# A helical minibinder against a Rieske protein

The target is a Rieske (2Fe-2S) protein from Alphaproteobacteria, possibly a single domain of it. Rieske proteins use an iron-sulfur cluster to transfer electrons.

Target sequence: MSTDIGAAHDFAERQVRIVDVAQRQIGIVRWRGDFYALSNICSHQGGPLCRGVLSGRLGATAPGEIVLDDTVPLIACPWHGWEFDVRTGRAILDPTLRVRTYPVRVAAGRVILDLDRVGAENVLASEA

The starting design is a three-helix minibinder of 63 residues: NKLLRATLEILKKKKKKKLTKKEIKLYSRAIANFAYIAYEEGDMKLFKEFQKLYKKFYKKHIQ

Modelled complex:
């Protein structure tokens, strides 16, 4: 089931917007022109993940150096600060733990959310 | 993964120092992110070493 959730230009860069679709709360993230969708239910303890802080990942270019890597969007749950990779739903501290992600695409300027398919990494999580 | 392993040894030394609030936030986040990068690269030993460092860092500075 594919659902049109709005015009692409209505989604601000580097922000998350929570949408209610088919009785699910889903966070829509626009990051560097790409769109991502993930559940608002934090897999750590059920907190409202998509009300958290969206930021780039940290990396290193030399030993002990800490630099921003803006190519990877992370979101930090507001309850305990656990960060999740927006692209895959994986918790960065324990990548066996994840939130559900959803395929999302842009067609004719519209953002289309696919509720019937599992995101790229969903089947690799600790689900049975 | 020479870069991350060298970084791990440097960060182990910082775990034992008195740190400002900004440094605690930066280093805790960095340690978690470096664990994730090691995980993505398939280096499970390095991943677990960063996880272990994170737990010790959290216990000492955050709880």
């Amino acid at each position: 089931m594919s659902t049109d959730i709005g015009a692409a230009h209505d989604f601000a860069e580097r922000q998350v917007r929570i949408v209610d679709v088919a009785q699910r709360q889903i966070g829509i993230v626009r990051w560097r022109g790409d769109f991502y969708a993930l559940s608002n239910i934090c897999s750590h303890q059920g907190g409202p993940l998509c009300r958290g802080v969206l930021s780039g990942r940290l990396g290193a270019t030399a030993p002990g150096e800490i630099v921003l890597d803006d190519t990877v969007p992370l979101i930090a749950c507001p309850w305990h600060g656990w960060e999740f990779d927006v692209r895959t739903g994986r918790a960065i501290l324990d990548p066996t733990l994840r939130v559900r992600t959803y395929p999302v695409r842009v067609a004719a300027g519209r953002v289309i959310l696919d509720l019937d398919r599992v995101g790229a990494e969903n089947v690799l999580a600790s689900e049975a | 993964n020479k870069l991350l392993r060298a970084t791990l040894e440097i960060l182990k030394k910082k775990k034992k120092k008195k740190l400002t609030k900004k440094e605690i936030k930066l280093y805790s986040r960095a340690i978690a992110n470096f664990a994730y990068i090691a995980y993505e690269e398939g280096d499970m030993k390095l991943f677990k070493e960063f996880q272990k460092l994170y737990k010790k860092f959290y216990k000492k500075h955050i709880q």

The site on the target spans a strand from Ser55 to Gly59, the following loop from Ala60 to Ile66, and a neighboring stretch from Glu83 to Pro95. The binder's helix 2 lies across it, while helix 1 meets the loop and helix 3 reaches the target's Leu93 and Pro95.

All structures and binding effects described here come from computation, not experiment. Each variant is compared with the parent, the best design at that point.

## Helix 2 along the strand and loops

Arg29→Tyr is predicted to impair binding severely. In the parent, the binder's Arg29 forms a salt bridge with the target's Glu83, hydrogen bonds to Ser55 and the Gly56 backbone, and rests against Leu58. The variant cannot be placed on the target with confidence. Tyrosine probably fails to replace a positive, flexible side chain that donates hydrogen bonds in several directions.

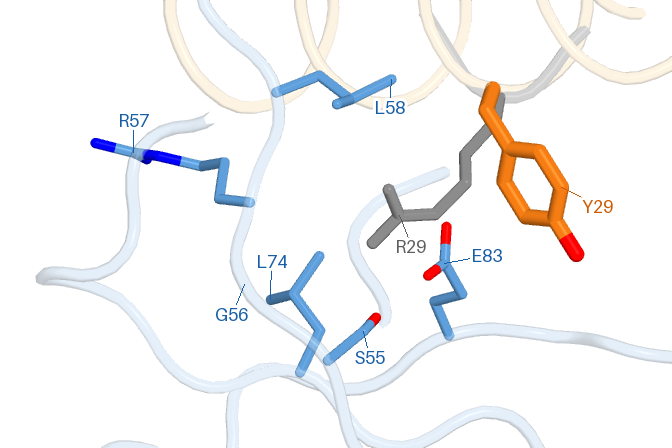
Arg29→Tyr overlaid on the parent's pose near Ser55, Gly56 and Glu83, with the old side chain gray, the new one orange and target residues blue. These views use one predicted model apiece and draw its polar contacts as dashes; some don't hold up in repeat predictions, and the text doesn't count them.

Ala30→Val also falls far below the parent in silico. The alanine's methyl group sits against the target's Ile66, and with valine no reliable pose emerges. Valine is just as suited to a hydrophobic neighbor, so its branched bulk or poorer fit to a helix may be responsible.

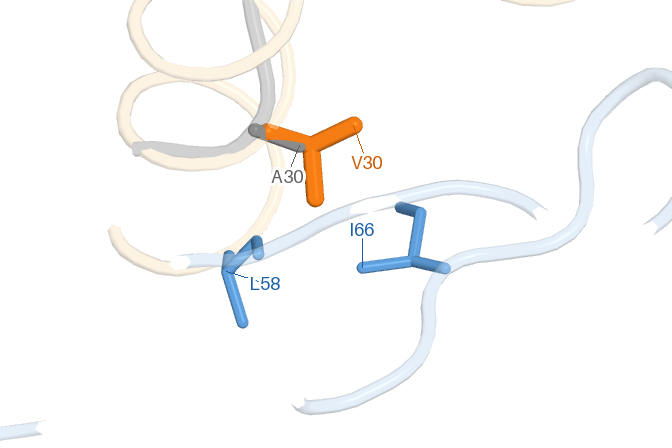
Ala30→Val overlaid on the parent's pose beside the target's Leu58 and Ile66.

With Glu40→Asn, the design is less likely to bind, by the model. The binder's Glu40 forms salt bridges with the target's Arg57 and Arg87, although it also lies near the negative Asp85. The shorter, neutral asparagine keeps no stable contact. This suggests that attraction to the arginines outweighs any repulsion from Asp85.

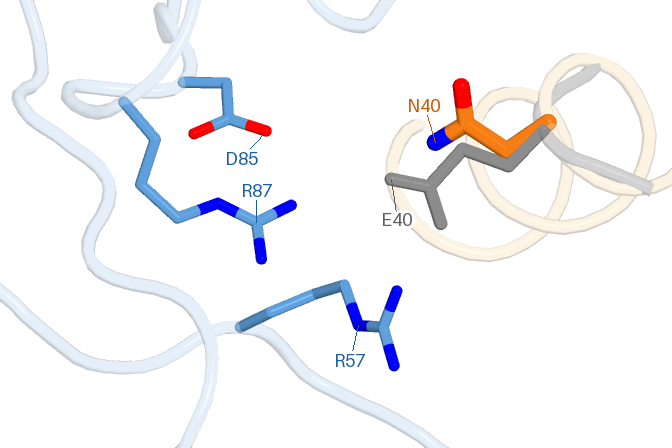
Glu40→Asn near the target's Arg57, Asp85 and Arg87.

Glu40→Gln is likewise predicted to weaken binding. Glutamine has the reach of glutamate and hydrogen bonds to the target's Arg57, but the salt bridges are gone. Because the shape hardly changes, the negative charge appears to be what matters.

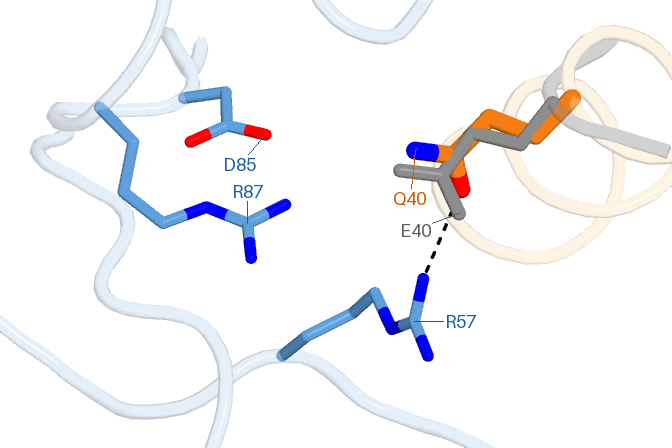
Glu40→Gln with the target's Arg57, Asp85 and Arg87.

Glu40→Ile underperforms in silico by a wide margin. Its placement on the target is uncertain. Unlike the amides, isoleucine offers no polar group in place of the salt bridges, and it presumably sits poorly among charged target residues.

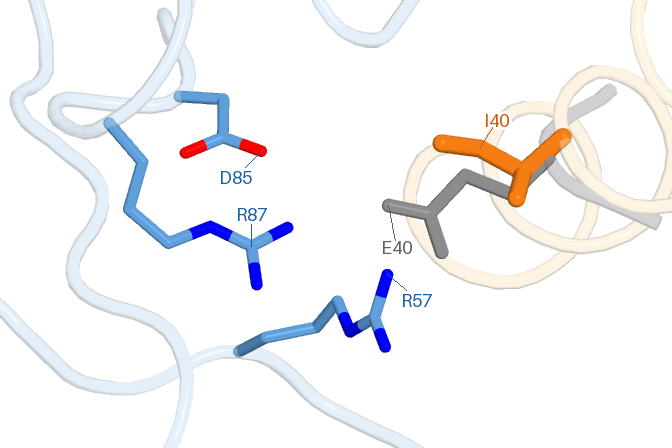
Glu40→Ile overlaid on the parent's pose among the target's Arg57, Asp85 and Arg87.

Tyr39→Phe leaves predicted binding about the same. Either ring lies against the target's Pro95, and phenylalanine also touches Arg90. The hydroxyl seems dispensable, but the added contact brings no clear gain. The starting design remains the parent.

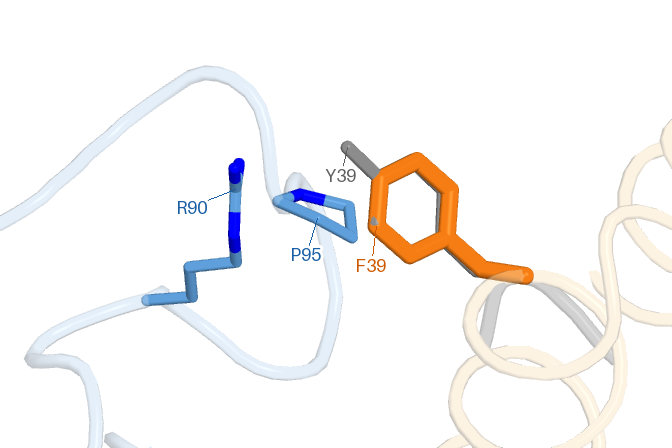
Tyr39→Phe beside the target's Arg90 and Pro95.

## The middle of helix 2

Asn33→Ser is predicted to improve binding. Like asparagine, serine fits against the target's Arg57 and Leu58 and hydrogen bonds to the Leu58 backbone. One helical turn away, the binder's Tyr36 gains a hydrogen bond to the target's Thr88. The contacts at position 33 do not explain the gain by themselves, though a smaller side chain may let the helix settle more comfortably. This variant becomes the parent.

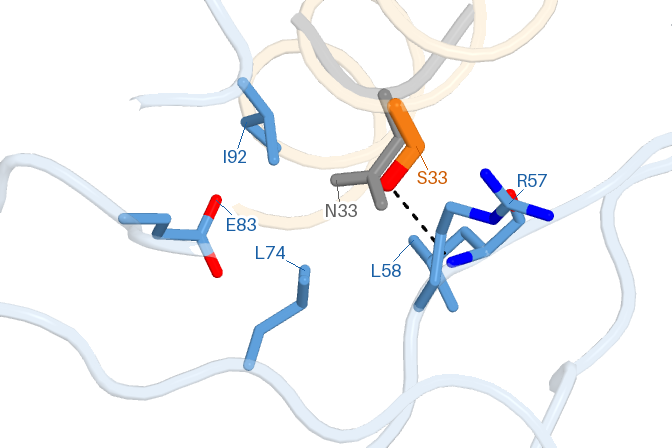
Asn33→Ser with the target's Arg57, Leu58 and nearby residues.

Ala32→Trp makes the design much less likely to bind, by the model. The parent's Ala32 nestles against the target's Ile92, whereas the variant has no dependable binding geometry. An indole ring is probably too large for a spot where a methyl group already reaches the target.

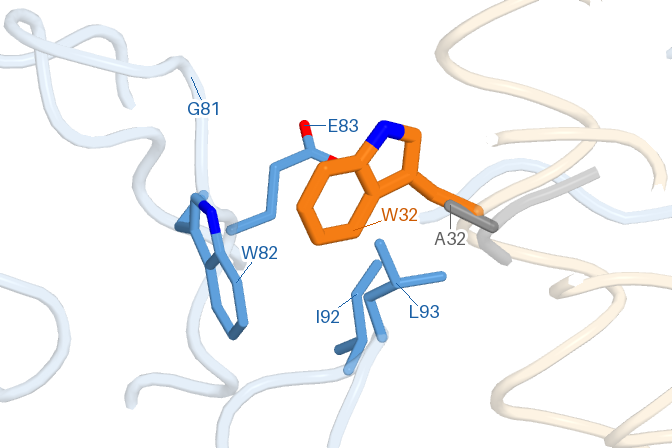
Ala32→Trp near the target's Trp82, Glu83, Ile92 and Leu93.

For Ser33→Tyr, the prediction is a sharp weakening of binding. Serine holds the helix close to the target's strand through its bond to the Leu58 backbone, and the model finds no convincing arrangement with tyrosine. The ring likely crowds the strand, consistent with serine being preferred over asparagine.

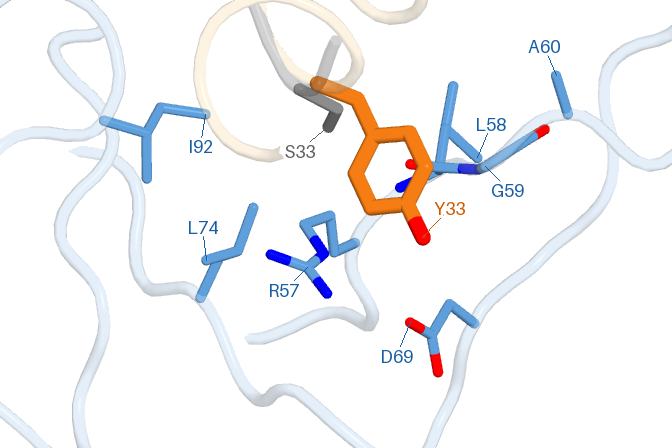
Ser33→Tyr overlaid on the parent's pose along the target's Arg57, Leu58 and Gly59.

Ala32→Asp is predicted to impair binding greatly. No well-defined complex replaces the one in which alanine meets the target's Ile92. Aspartate is far smaller than tryptophan, but it would bring a negative charge against that hydrophobic side chain and near Glu83. Together, the two mutations suggest that this position needs to be both small and nonpolar.

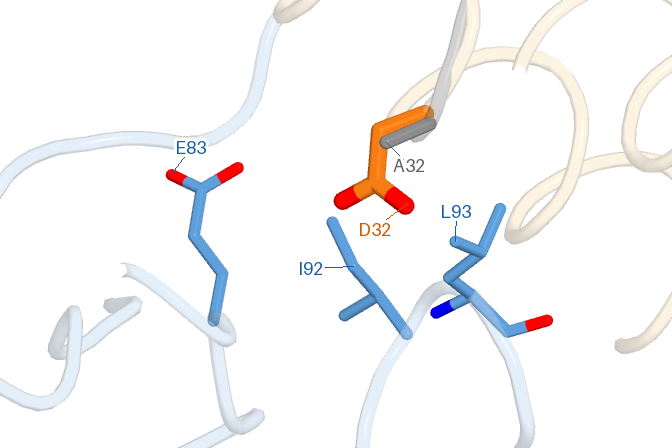
Ala32→Asp overlaid on the parent's pose near the target's Glu83, Ile92 and Leu93.

Ala30→Arg heavily underperforms the parent in silico. As with valine, the snug contact with the target's Ile66 gives way to an uncertain pose. Arginine is comfortable in helices and differs from valine in both shape and charge, so lack of room is the simplest explanation for both results.

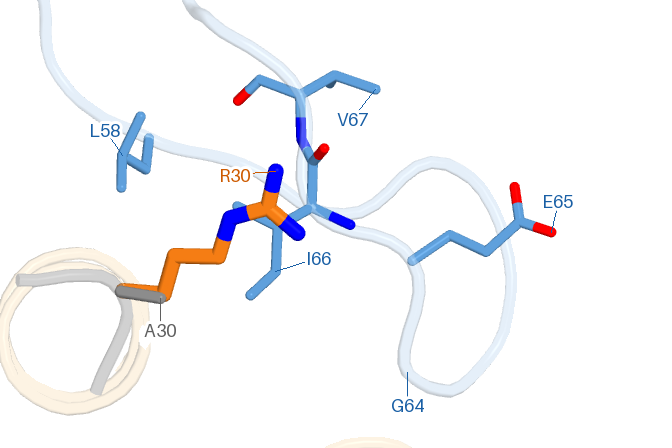
Ala30→Arg overlaid on the parent's pose near the target's Leu58, Glu65 and Ile66.

Phe34→Tyr is predicted to weaken binding drastically in this parent. The binder's Phe34 covers the target's Gly59, Ala60 and Ile66, and adding a hydroxyl leaves the model unsure where the binder sits. The old contacts alone do not explain so large an effect. The parent still carries only Asn33→Ser.

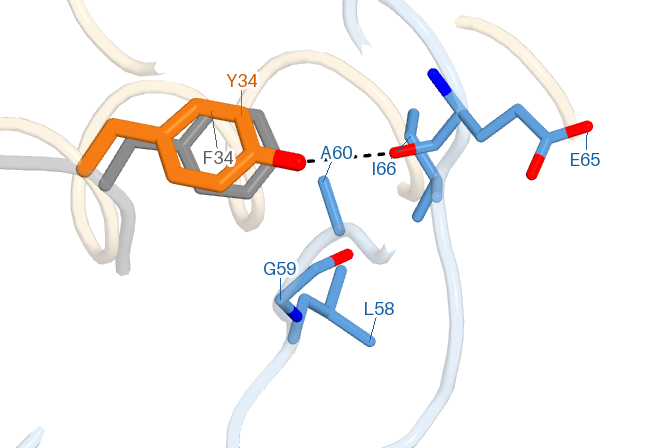
Phe34→Tyr beside the target's Gly59, Ala60 and Ile66.

## Helix 1 and the target's Pro63 loop

Thr7→Asn outperforms the parent in silico. Threonine hydrogen bonds to the backbone of the target's Gly64, and asparagine keeps that bond while also leaning on Pro63. Over on helix 2, the binder's Tyr36 comes into contact with the target's Arg57. The slightly longer polar side chain may fit the loop more closely. The mutation is carried forward alongside Asn33→Ser.

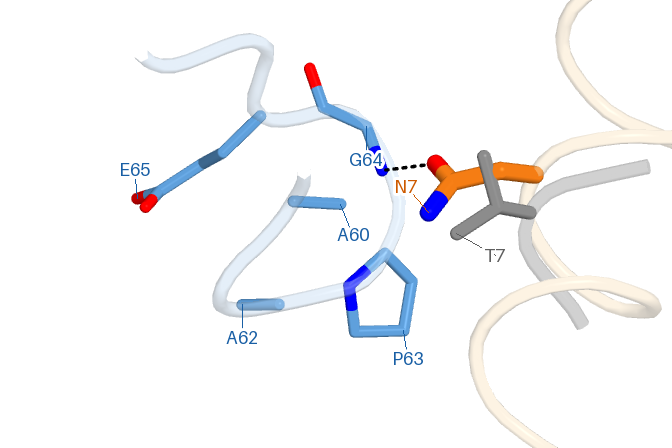
Thr7→Asn at the target loop containing Pro63 and Gly64.

Ala6→Glu has essentially no effect on predicted binding. Both side chains touch the target's Pro63, and the carboxylate finds no partner on the target. This position seems to have room for a larger, charged residue without benefiting from it, so the parent keeps alanine.

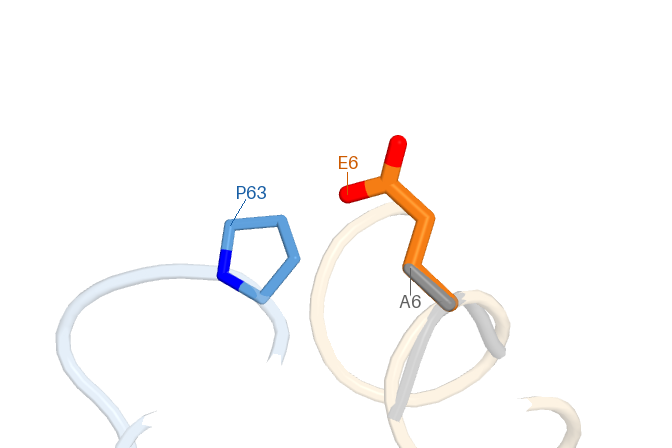
Ala6→Glu next to the target's Pro63.

## Helix 2 over the target's Leu58 and Gly59

Ser33→Tyr, now made in the parent carrying Asn7, is again far less likely to bind, by the model. Serine's close fit against the target's Arg57 and Leu58 is replaced by a pose too uncertain to interpret. The same outcome in both parents supports a real limit on side-chain size here.

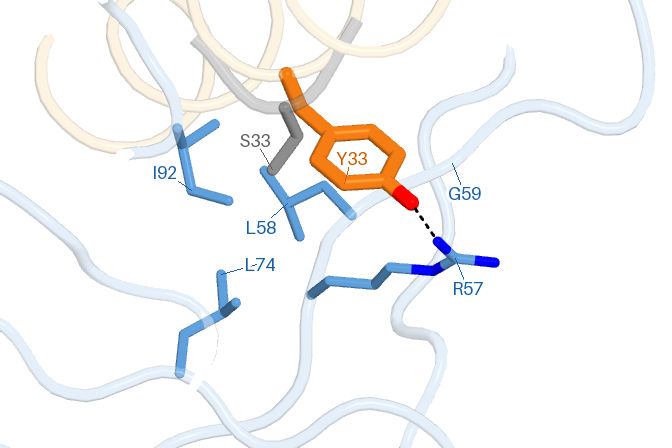
Ser33→Tyr with the target's Arg57, Leu58, Gly59, Leu74 and Ile92.

In this same parent, Phe34→Tyr leaves predicted binding roughly unchanged. Phe34 here lies on the target's Gly59 and Ala60 but no longer on Ile66. Tyrosine keeps those contacts and adds a hydrogen bond to the Gly59 backbone, perhaps just repaying the cost of taking its hydroxyl out of water.

The parent in which this mutation fared so poorly differs only at position 7. Asn7 may shift the fit against the loop enough to admit the hydroxyl, or may make the pose more tolerant in general. Phenylalanine is retained.

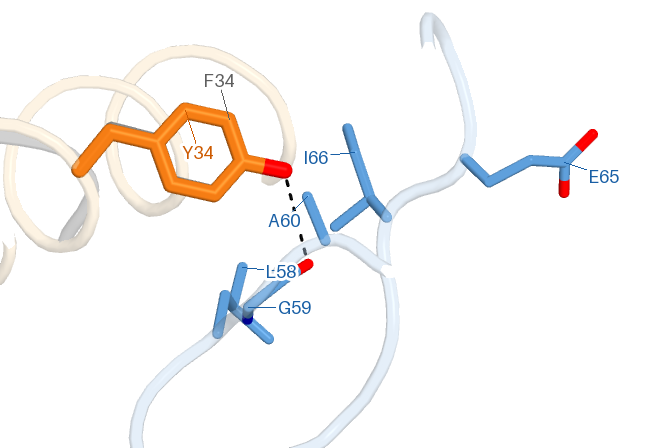
Phe34→Tyr near the target's Leu58, Gly59, Ala60 and Ile66.

## The resulting interface

The best design overall carries Thr7→Asn + Asn33→Ser. It far outperforms the starting design in silico, and its interface is predicted with confidence.

Final sequence: NKLLRANLEILKKKKKKKLTKKEIKLYSRAIASFAYIAYEEGDMKLFKEFQKLYKKFYKKHIQ

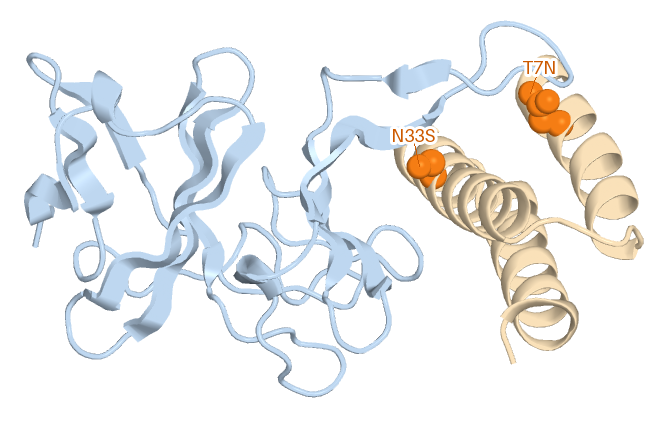
The final complex, with the target pale blue, the binder pale orange and the side chains of Asn7 and Ser33 as orange spheres.

The predictions favor a binder whose helix 2 lies close to the target, with complementary charges on either side of a compact center. Arg29 pairs with the target's Glu83 and strand, and Glu40 with its Arg57 and Arg87. Between them, the model prefers alanine at binder positions 30 and 32, facing the target's Ile66 and Ile92, and serine at 33, bonded to the Leu58 backbone. On helix 1, it favors Asn7 against the target's Pro63 and Gly64.

Aromatic rings at binder positions 34 and 39 cover the target's Gly59 and Pro95, respectively. Phenylalanine is the safer choice at 34, while either phenylalanine or tyrosine serves at 39, and position 6 accepts alanine or glutamate. The binder's Tyr36 and helix 3 also contact the target, but were never mutated. The predictions argue against removing the charge at 29 or 40, adding bulk at 30, 32 or 33, and placing an acidic side chain at 32.